Interviewer: The target is a DUF736 domain-containing protein from Alphaproteobacteria: MAHIGIFKRKNDGYKGAIRTLALDREIDIIPAVKSDAENAPDYRVLSGEVEIGAGWKRTGERAGDYVALVIDDPSFAYPIRANLFHLERDSDIFHLSWTRPSRRQT

The starting design is a helical minibinder: SLILLLYYFFDAFYNEYKEYSEEEGLEYFKEILRSFLEEIPKESSKKIYRRLREILKESLKELFKDKEEVAEKALEVFDELVEVIESQ

The two are predicted to dock like this:
Amino acid sequence: MAHIGIFKRKNDGYKGAIRTLALDREIDIIPAVKSDAENAPDYRVLSGEVEIGAGWKRTGERAGDYVALVIDDPSFAYPIRANLFHLERDSDIFHLSWTRPSRRQT
Amino acid sequence: SLILLLYYFFDAFYNEYKEYSEEEGLEYFKEILRSFLEEIPKESSKKIYRRLREILKESLKELFKDKEEVAEKALEVFDELVEVIESQ
Repeated sequence: MAHIGIFKRKNDGYKGAIRTLALDREIDIIPAVKSDAENAPDYRVLSGEVEIGAGWKRTGERAGDYVALVIDDPSFAYPIRANLFHLERDSDIFHLSWTRPSRRQT
Repeated sequence: SLILLLYYFFDAFYNEYKEYSEEEGLEYFKEILRSFLEEIPKESSKKIYRRLREILKESLKELFKDKEEVAEKALEVFDELVEVIESQ
């Protein structure tokens, strides 16, 4: 379990960076175009002009509002599944936290 | 804190369970637990595992109060993971 990024609110989305041993990129999380598809994403995840993933608004009893993210790239062995949590409620800092897949082909 | 982060991931597990299936939710839960347990120093692990189990049991009971069977299966996933880790 790791914090792989730090983000702040920007407009109707978030701006920050993902920093791992292999990835050091500025990331924009911006509102997606509205869709009537079931479970359509609420956010698009961008690195520069390249869309690399999607996000969904979620609400937890303890977590409050957070964003579930899936990020993928041809260079990844597996998609990155992470959550953007507001761990420090008295700040504008959001933590992107990642869990290692156990048996999923991601 | 690490415990607060764990509580937030329990919310993520509950949402995965609700959005997909029991099997998919329990697999995501196993992913969360394995990632968390890998951060625990082995030399101090027994007390930590016991405390985590207490936290987990209470959180699952609260989250799945109308689905106790799912809460019990999730707790079994924890116990199985600890058994595997301790056998290494």

Where do they meet?

Designer: The binder's first helix lies against the target's loop from T59 to D65, strand residues Y66 and F85, and nearby L87 and R89. Its second helix reaches the target's M1, R81, N83 and the loop around P101. All structures and binding effects here are computed, not measured. Substitutions are always in the binder, and each round is compared with the template, the best design so far.

Interviewer: Take Y28I, in the second helix. That tyrosine rests against the target's R81 and hydrogen-bonds to N83.

Designer: The result is a large predicted loss, with no reliable binding pose. Isoleucine has neither a flat ring to lay against arginine nor a polar group for asparagine, which may be why.

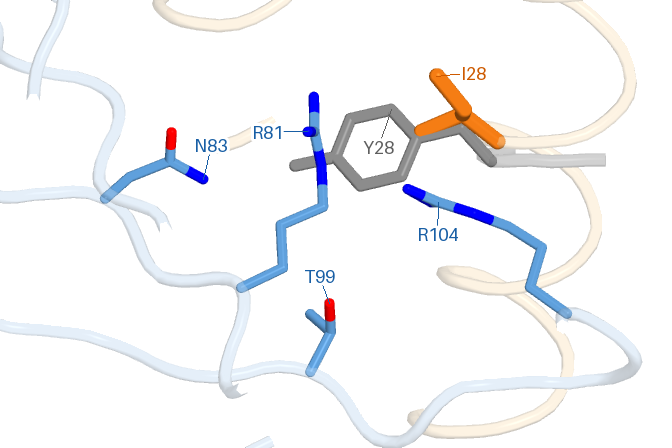
Y28I, overlaid on the template's pose near target R81 and N83, with the old side chain gray, the new one orange and target residues blue. These views use one predicted model apiece and draw its polar contacts as dashes; the text follows the consensus of the predictions, so the two can differ.

Interviewer: What about A12W/E23W? A12, in the first helix, grazes the target's Y66 and N83, while E23, in the second, has no lasting contact.

Designer: Predicted affinity falls sharply, and no convincing pose emerges. Tryptophan may be too bulky at position 12, but either substitution could be responsible.

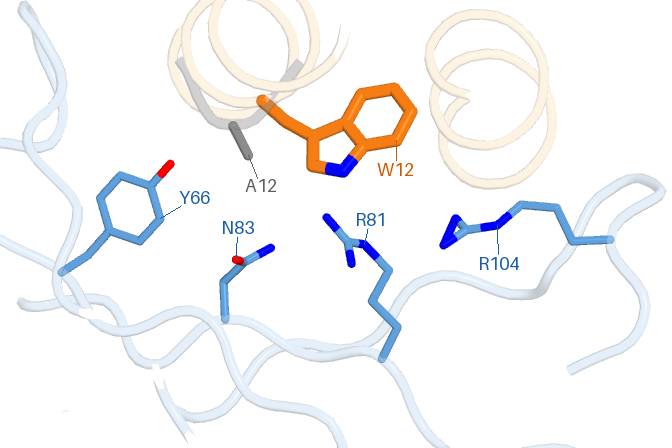
A12W, overlaid on the template's pose near target Y66, R81 and N83.

Interviewer: Y8M changes a first-helix tyrosine that lies against the target's R62, A63, F85 and L87 and hydrogen-bonds to R89.

Designer: It is predicted to destabilize the complex severely, leaving the binder's placement uncertain. Methionine is hydrophobic, but probably cannot replace a broad, rigid ring tipped with a hydroxyl.

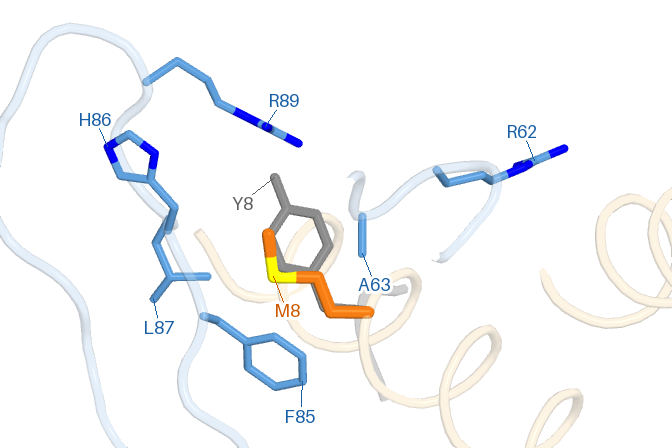
Y8M beside target A63, F85, L87 and R89.

Interviewer: And A12V, at the alanine that just brushes the target's Y66 and N83?

Designer: That is a predicted gain, and it becomes the template. Valine packs against the target's Y66 and F85, plausibly filling space that alanine leaves beside those rings. The pose also shifts: binder L4 and Y7 reach target A63, while binder F9 leaves S97 and T99.

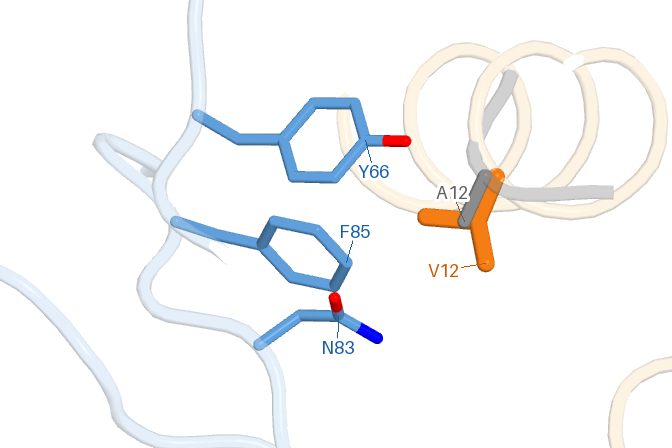
A12V beside target Y66, N83 and F85.

Interviewer: What does E23F do, given that the glutamate has no steady partner on the target?

Designer: It is expected to reduce affinity greatly, and no dependable pose remains. The contacts don't explain this. It does caution against blaming position 12 alone for the double tryptophan result.

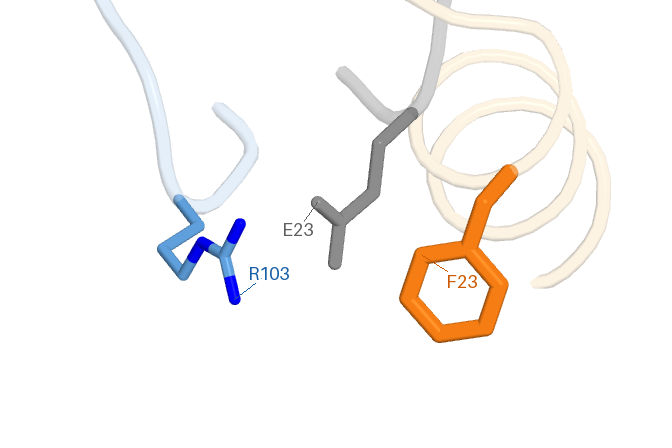
E23F near target R103.

Interviewer: L4F sits near the start of the first helix, where leucine touches the target's A63, L87 and R89.

Designer: Predicted affinity drops steeply, without a trustworthy pose. The rigid phenyl ring may not fit a space that accommodates a smaller aliphatic side chain.

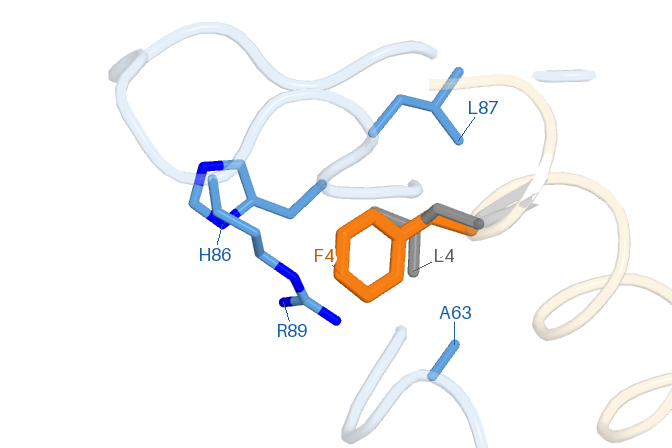
L4F beside target A63, L87 and R89.

Interviewer: L4I/Y8R changes that same leucine together with Y8. In this template the tyrosine contacts the target's A63, Y66, F85, H86 and L87, and hydrogen-bonds to R89 and the H86 backbone.

Designer: Together they give a predicted loss. The pose moves, I4 has no stable contact, and binder L5 leaves target F85 and L87. R8 keeps A63, F85 and the H86 backbone bond, but not Y66, L87 or R89. A positive charge may sit poorly near R89, though the two substitutions aren't separated here.

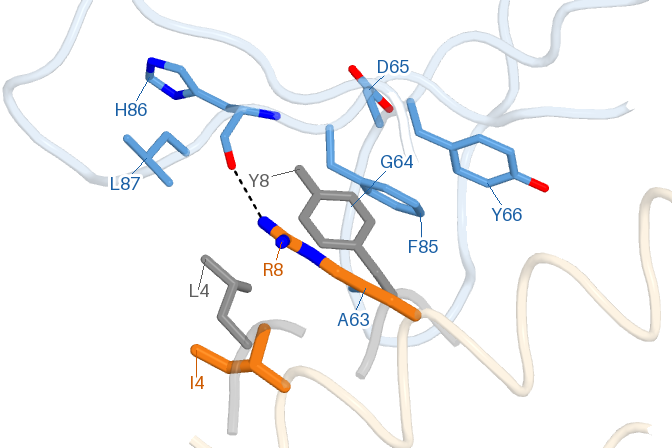
L4I/Y8R near target A63, F85, H86 and L87.

Interviewer: Further along that helix is N15D. The asparagine hydrogen-bonds to the target's Y66 and the backbone of T59.

Designer: Predicted affinity falls. Aspartate keeps the Y66 bond and loses the one to T59. Asparagine's amide can donate a hydrogen bond to a backbone carbonyl, whereas a carboxylate only accepts, which is the likely reason.

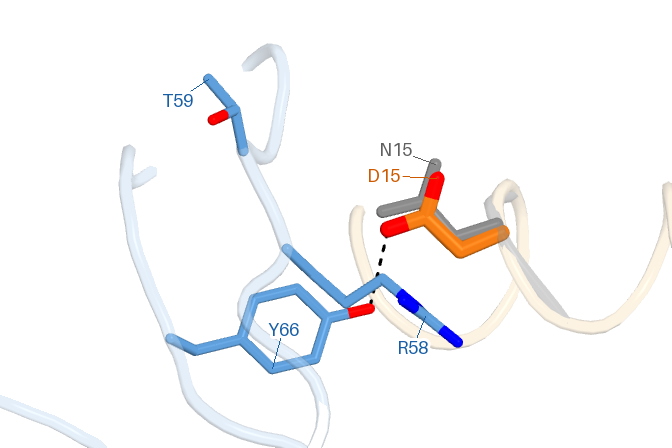
N15D beside target R58, T59 and Y66.

Interviewer: How about E31R/I32L in the second helix? E31 skims the target's R100, and I32 skims T99.

Designer: Predicted affinity is essentially unchanged, so the template stays. R31 lies against the target's P101 and S102, while L32 finds no steady partner. Either these contacts matter little or the effects offset each other.

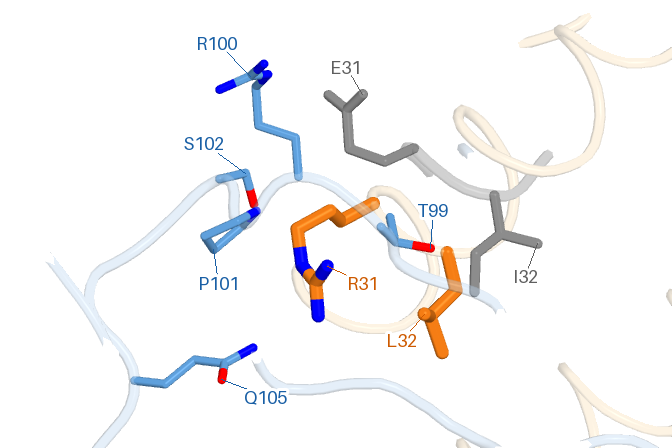
E31R/I32L beside the target loop from T99 to S102.

Interviewer: L4E puts an acid in place of the leucine next to the target's A63, L87 and R89.

Designer: This is expected to reduce affinity. Glutamate retains only L87 and forms no salt bridge with R89. The position seems to use the arginine as a packing surface more than as a charge.

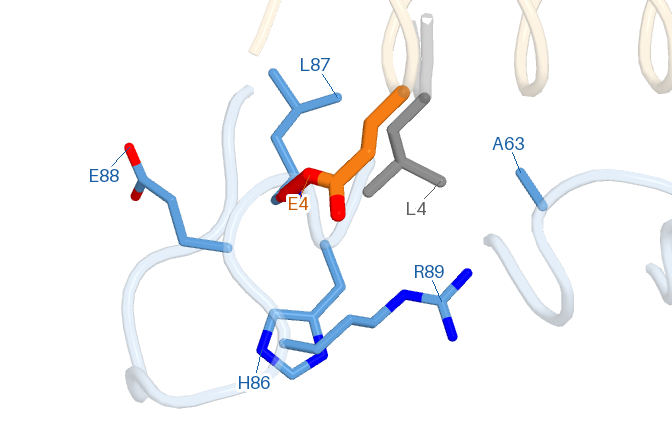
L4E beside target A63, L87 and R89.

Interviewer: F10Y adds a hydroxyl to a first-helix ring that only grazes the target's R62.

Designer: A large predicted loss follows, and the binder has no well-defined placement. So faint a contact offers no clear explanation.

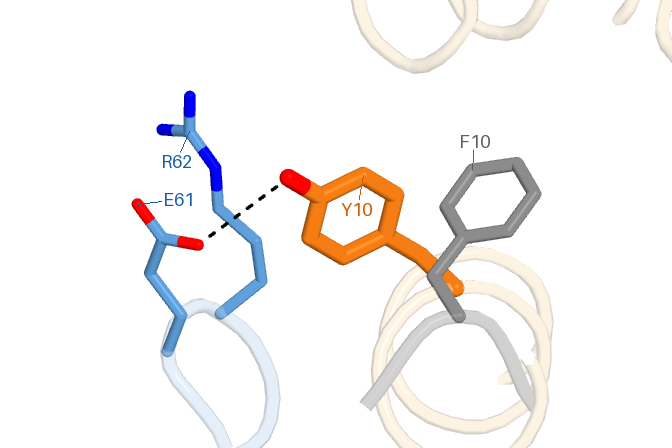
F10Y near target E61 and R62.

Interviewer: What of Y28H? In the current template, Y28 makes only light contact with the target's N83.

Designer: It is predicted to be about neutral and isn't kept. Histidine settles against the target's T99. A polar aromatic ring may serve where isoleucine doesn't, although that earlier round used a template in which Y28 was more engaged.

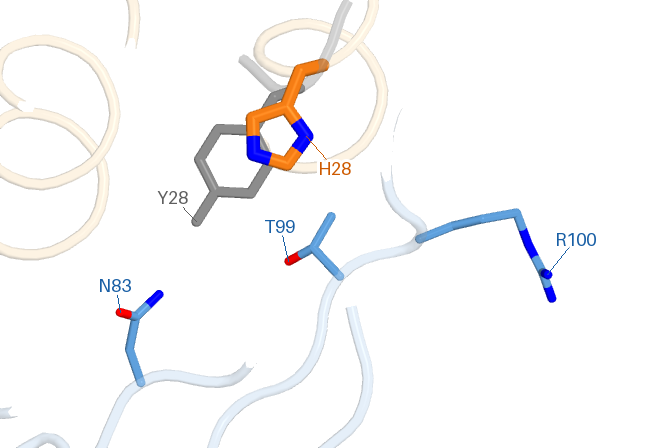
Y28H near target N83, T99 and R100.

Interviewer: Now Y7L/I32L. Y7, in the first helix, rests on the target's R62 and A63, and I32 is barely in reach of T99.

Designer: Predicted affinity rises sharply, making this the template. L7 keeps both partners and L32 packs against T99. Binder F10 also gains target R62, and binder E39 gains M1. Leucine may fit the R62 loop more snugly than tyrosine. I32L brought no net gain alongside E31R, which hints at Y7L without isolating it.

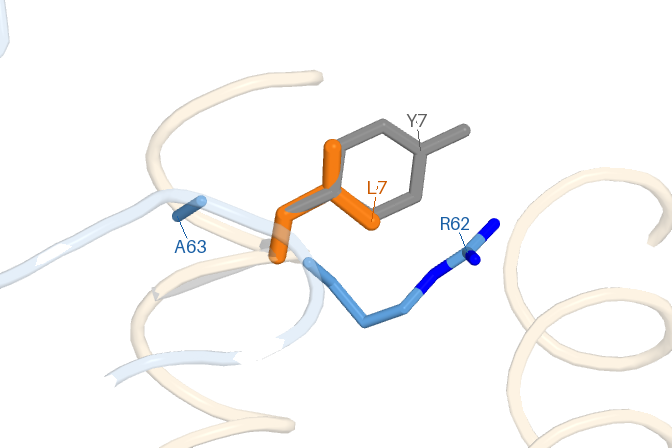
Y7L beside target R62 and A63.

Interviewer: Y8L/E62H replaces the tyrosine set among the target's A63, Y66, F85, H86, L87 and R89, plus a third-helix glutamate at the fringe of target R62.

Designer: The pair is predicted to destabilize the complex strongly, with no credible pose. Losing the tyrosine's ring and hydrogen bonds is the likelier cause, given Y8M, but E62H may contribute.

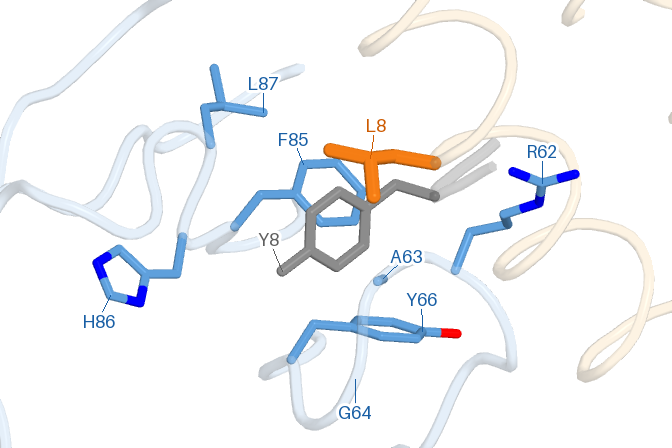
Y8L among target A63, Y66, F85, H86 and L87.

Interviewer: Also in the third helix is S59N. The serine touches the target's R62 and hydrogen-bonds to it.

Designer: That gives a predicted loss. Asparagine preserves both interactions, but binder D11 and L63 stop packing against target E61, while binder E31 picks up P101. The longer side chain may nudge the E61 loop, though the evidence is indirect.

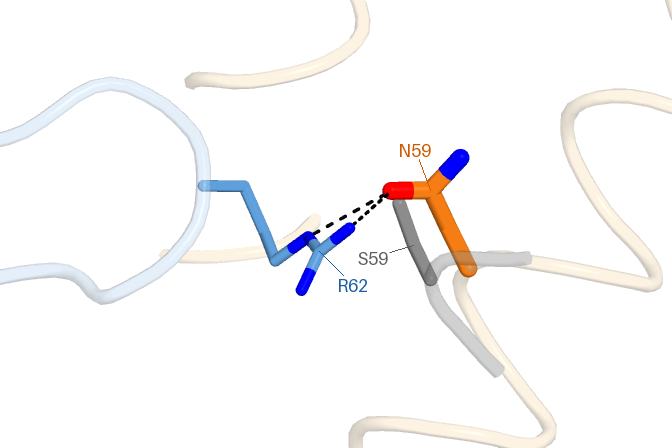
S59N beside target R62.

Interviewer: Back in the first helix, what does F9Y/V12A do? F9 contacts the target's M1 and F85, and V12 contacts Y66 and F85.

Designer: There is no appreciable predicted change, and the template stands. Y9 keeps only F85, and A12 just brushes Y66. Meanwhile binder D11 gains a bond to the target's G64 backbone, and binder E16 and Y28 engage R81. These may compensate for the lost packing, so valine's advantage seems to depend on its surroundings.

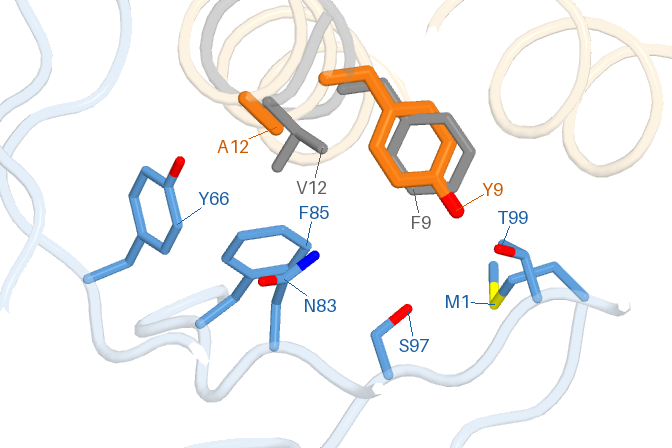
F9Y/V12A near target M1, Y66 and F85.

Interviewer: L4I/S35G/S59N spans all three helices. L4 touches the target's A63, L87 and R89, S35 rests on M1, and S59 packs and hydrogen-bonds with R62.

Designer: The combination is expected to enhance affinity and becomes the template. I4 holds L87 and R89, G35 makes a backbone-to-backbone hydrogen bond with M1, and N59 still bonds to R62. Binder Y8 and D11 gain bonds to the target's D65 and G64 backbones, respectively, and binder E16 pairs with R81, although L32 leaves T99. Glycine may let the helix approach M1 more closely. Still, no substitution can take sole credit, and S59N alone was a predicted loss.

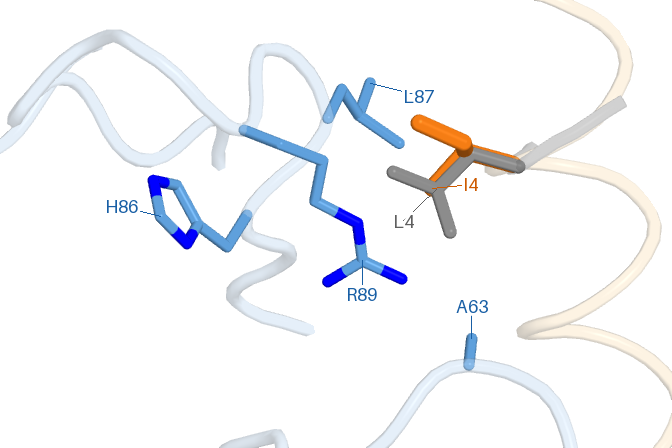
L4I beside target A63, L87 and R89.

Interviewer: E16D shortens the first-helix acid that now forms a salt bridge with the target's R81.

Designer: Predicted affinity rises, and the template takes on D16. The salt bridge persists. A shorter side chain may give up less flexibility to form it, but the contacts themselves show no difference.

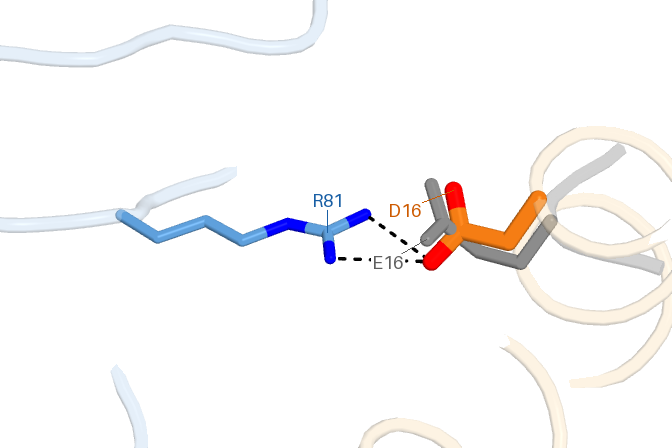
E16D beside target R81.

Interviewer: And D11P/E19K/E62Q? D11 lies against the target's G60 and R62 and hydrogen-bonds to the backbone from E61 to G64. E19 touches target R58, and E62 grazes target R62.

Designer: This is a large predicted loss, with no reliable pose. Proline removes the carboxylate that holds the loop and probably distorts the first helix. Lysine beside R58 could add repulsion, and the individual effects can't be separated.

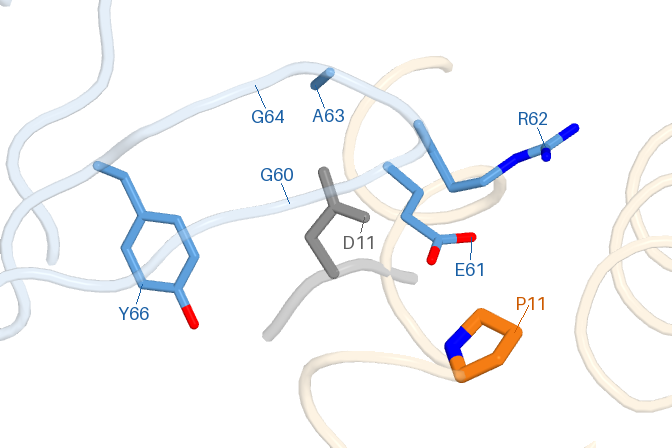
D11P, overlaid on the template's pose beside the target loop from G60 to G64.

Interviewer: Which design comes out best overall?

Designer: The one carrying L4I/Y7L/A12V/E16D/I32L/S35G/S59N, with a large predicted gain over the start and a confidently modelled interface: SLIILLLYFFDVFYNDYKEYSEEEGLEYFKELLRGFLEEIPKESSKKIYRRLREILKENLKELFKDKEEVAEKALEVFDELVEVIESQ

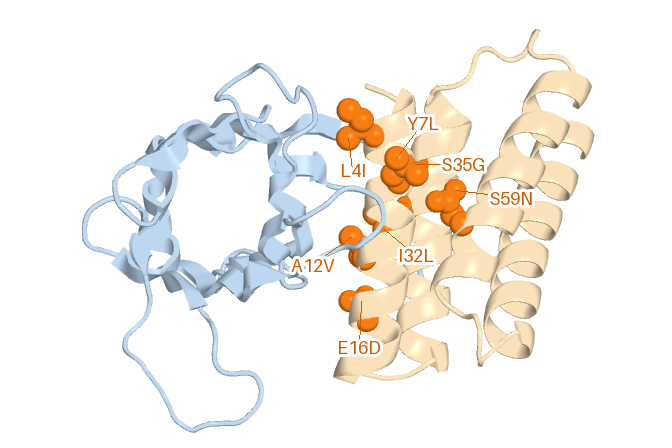
The whole final complex, with the target pale blue, the binder pale orange and side chains that differ from the start as orange spheres.

Interviewer: So what does this target want from a binder?

Designer: The predictions favor a first helix that combines close packing with hydrogen bonds to the target's backbone. Binder Y8 is central, with its ring among target A63, Y66, F85 and L87 and its hydrogen bond to R89. Binder D11 holds the backbone from E61 to G64, and the amide of N15 links target T59 and Y66.

Around them, the predictions favor modest aliphatic side chains: leucine or isoleucine at 4 against the target's L87 and R89, leucine at 7 against R62 and A63, and valine at 12 against Y66 and F85. A short acid at 16 suits target R81. The second helix adds a polar aromatic at 28 and a backbone bond from G35 to target M1, though glycine is supported only in combination.

They disfavor replacing Y8, a ring or an acid at 4, aspartate at 15, isoleucine at 28 and probably proline at 11. Even peripheral positions need care, since F10Y and E23F each bring a large predicted loss.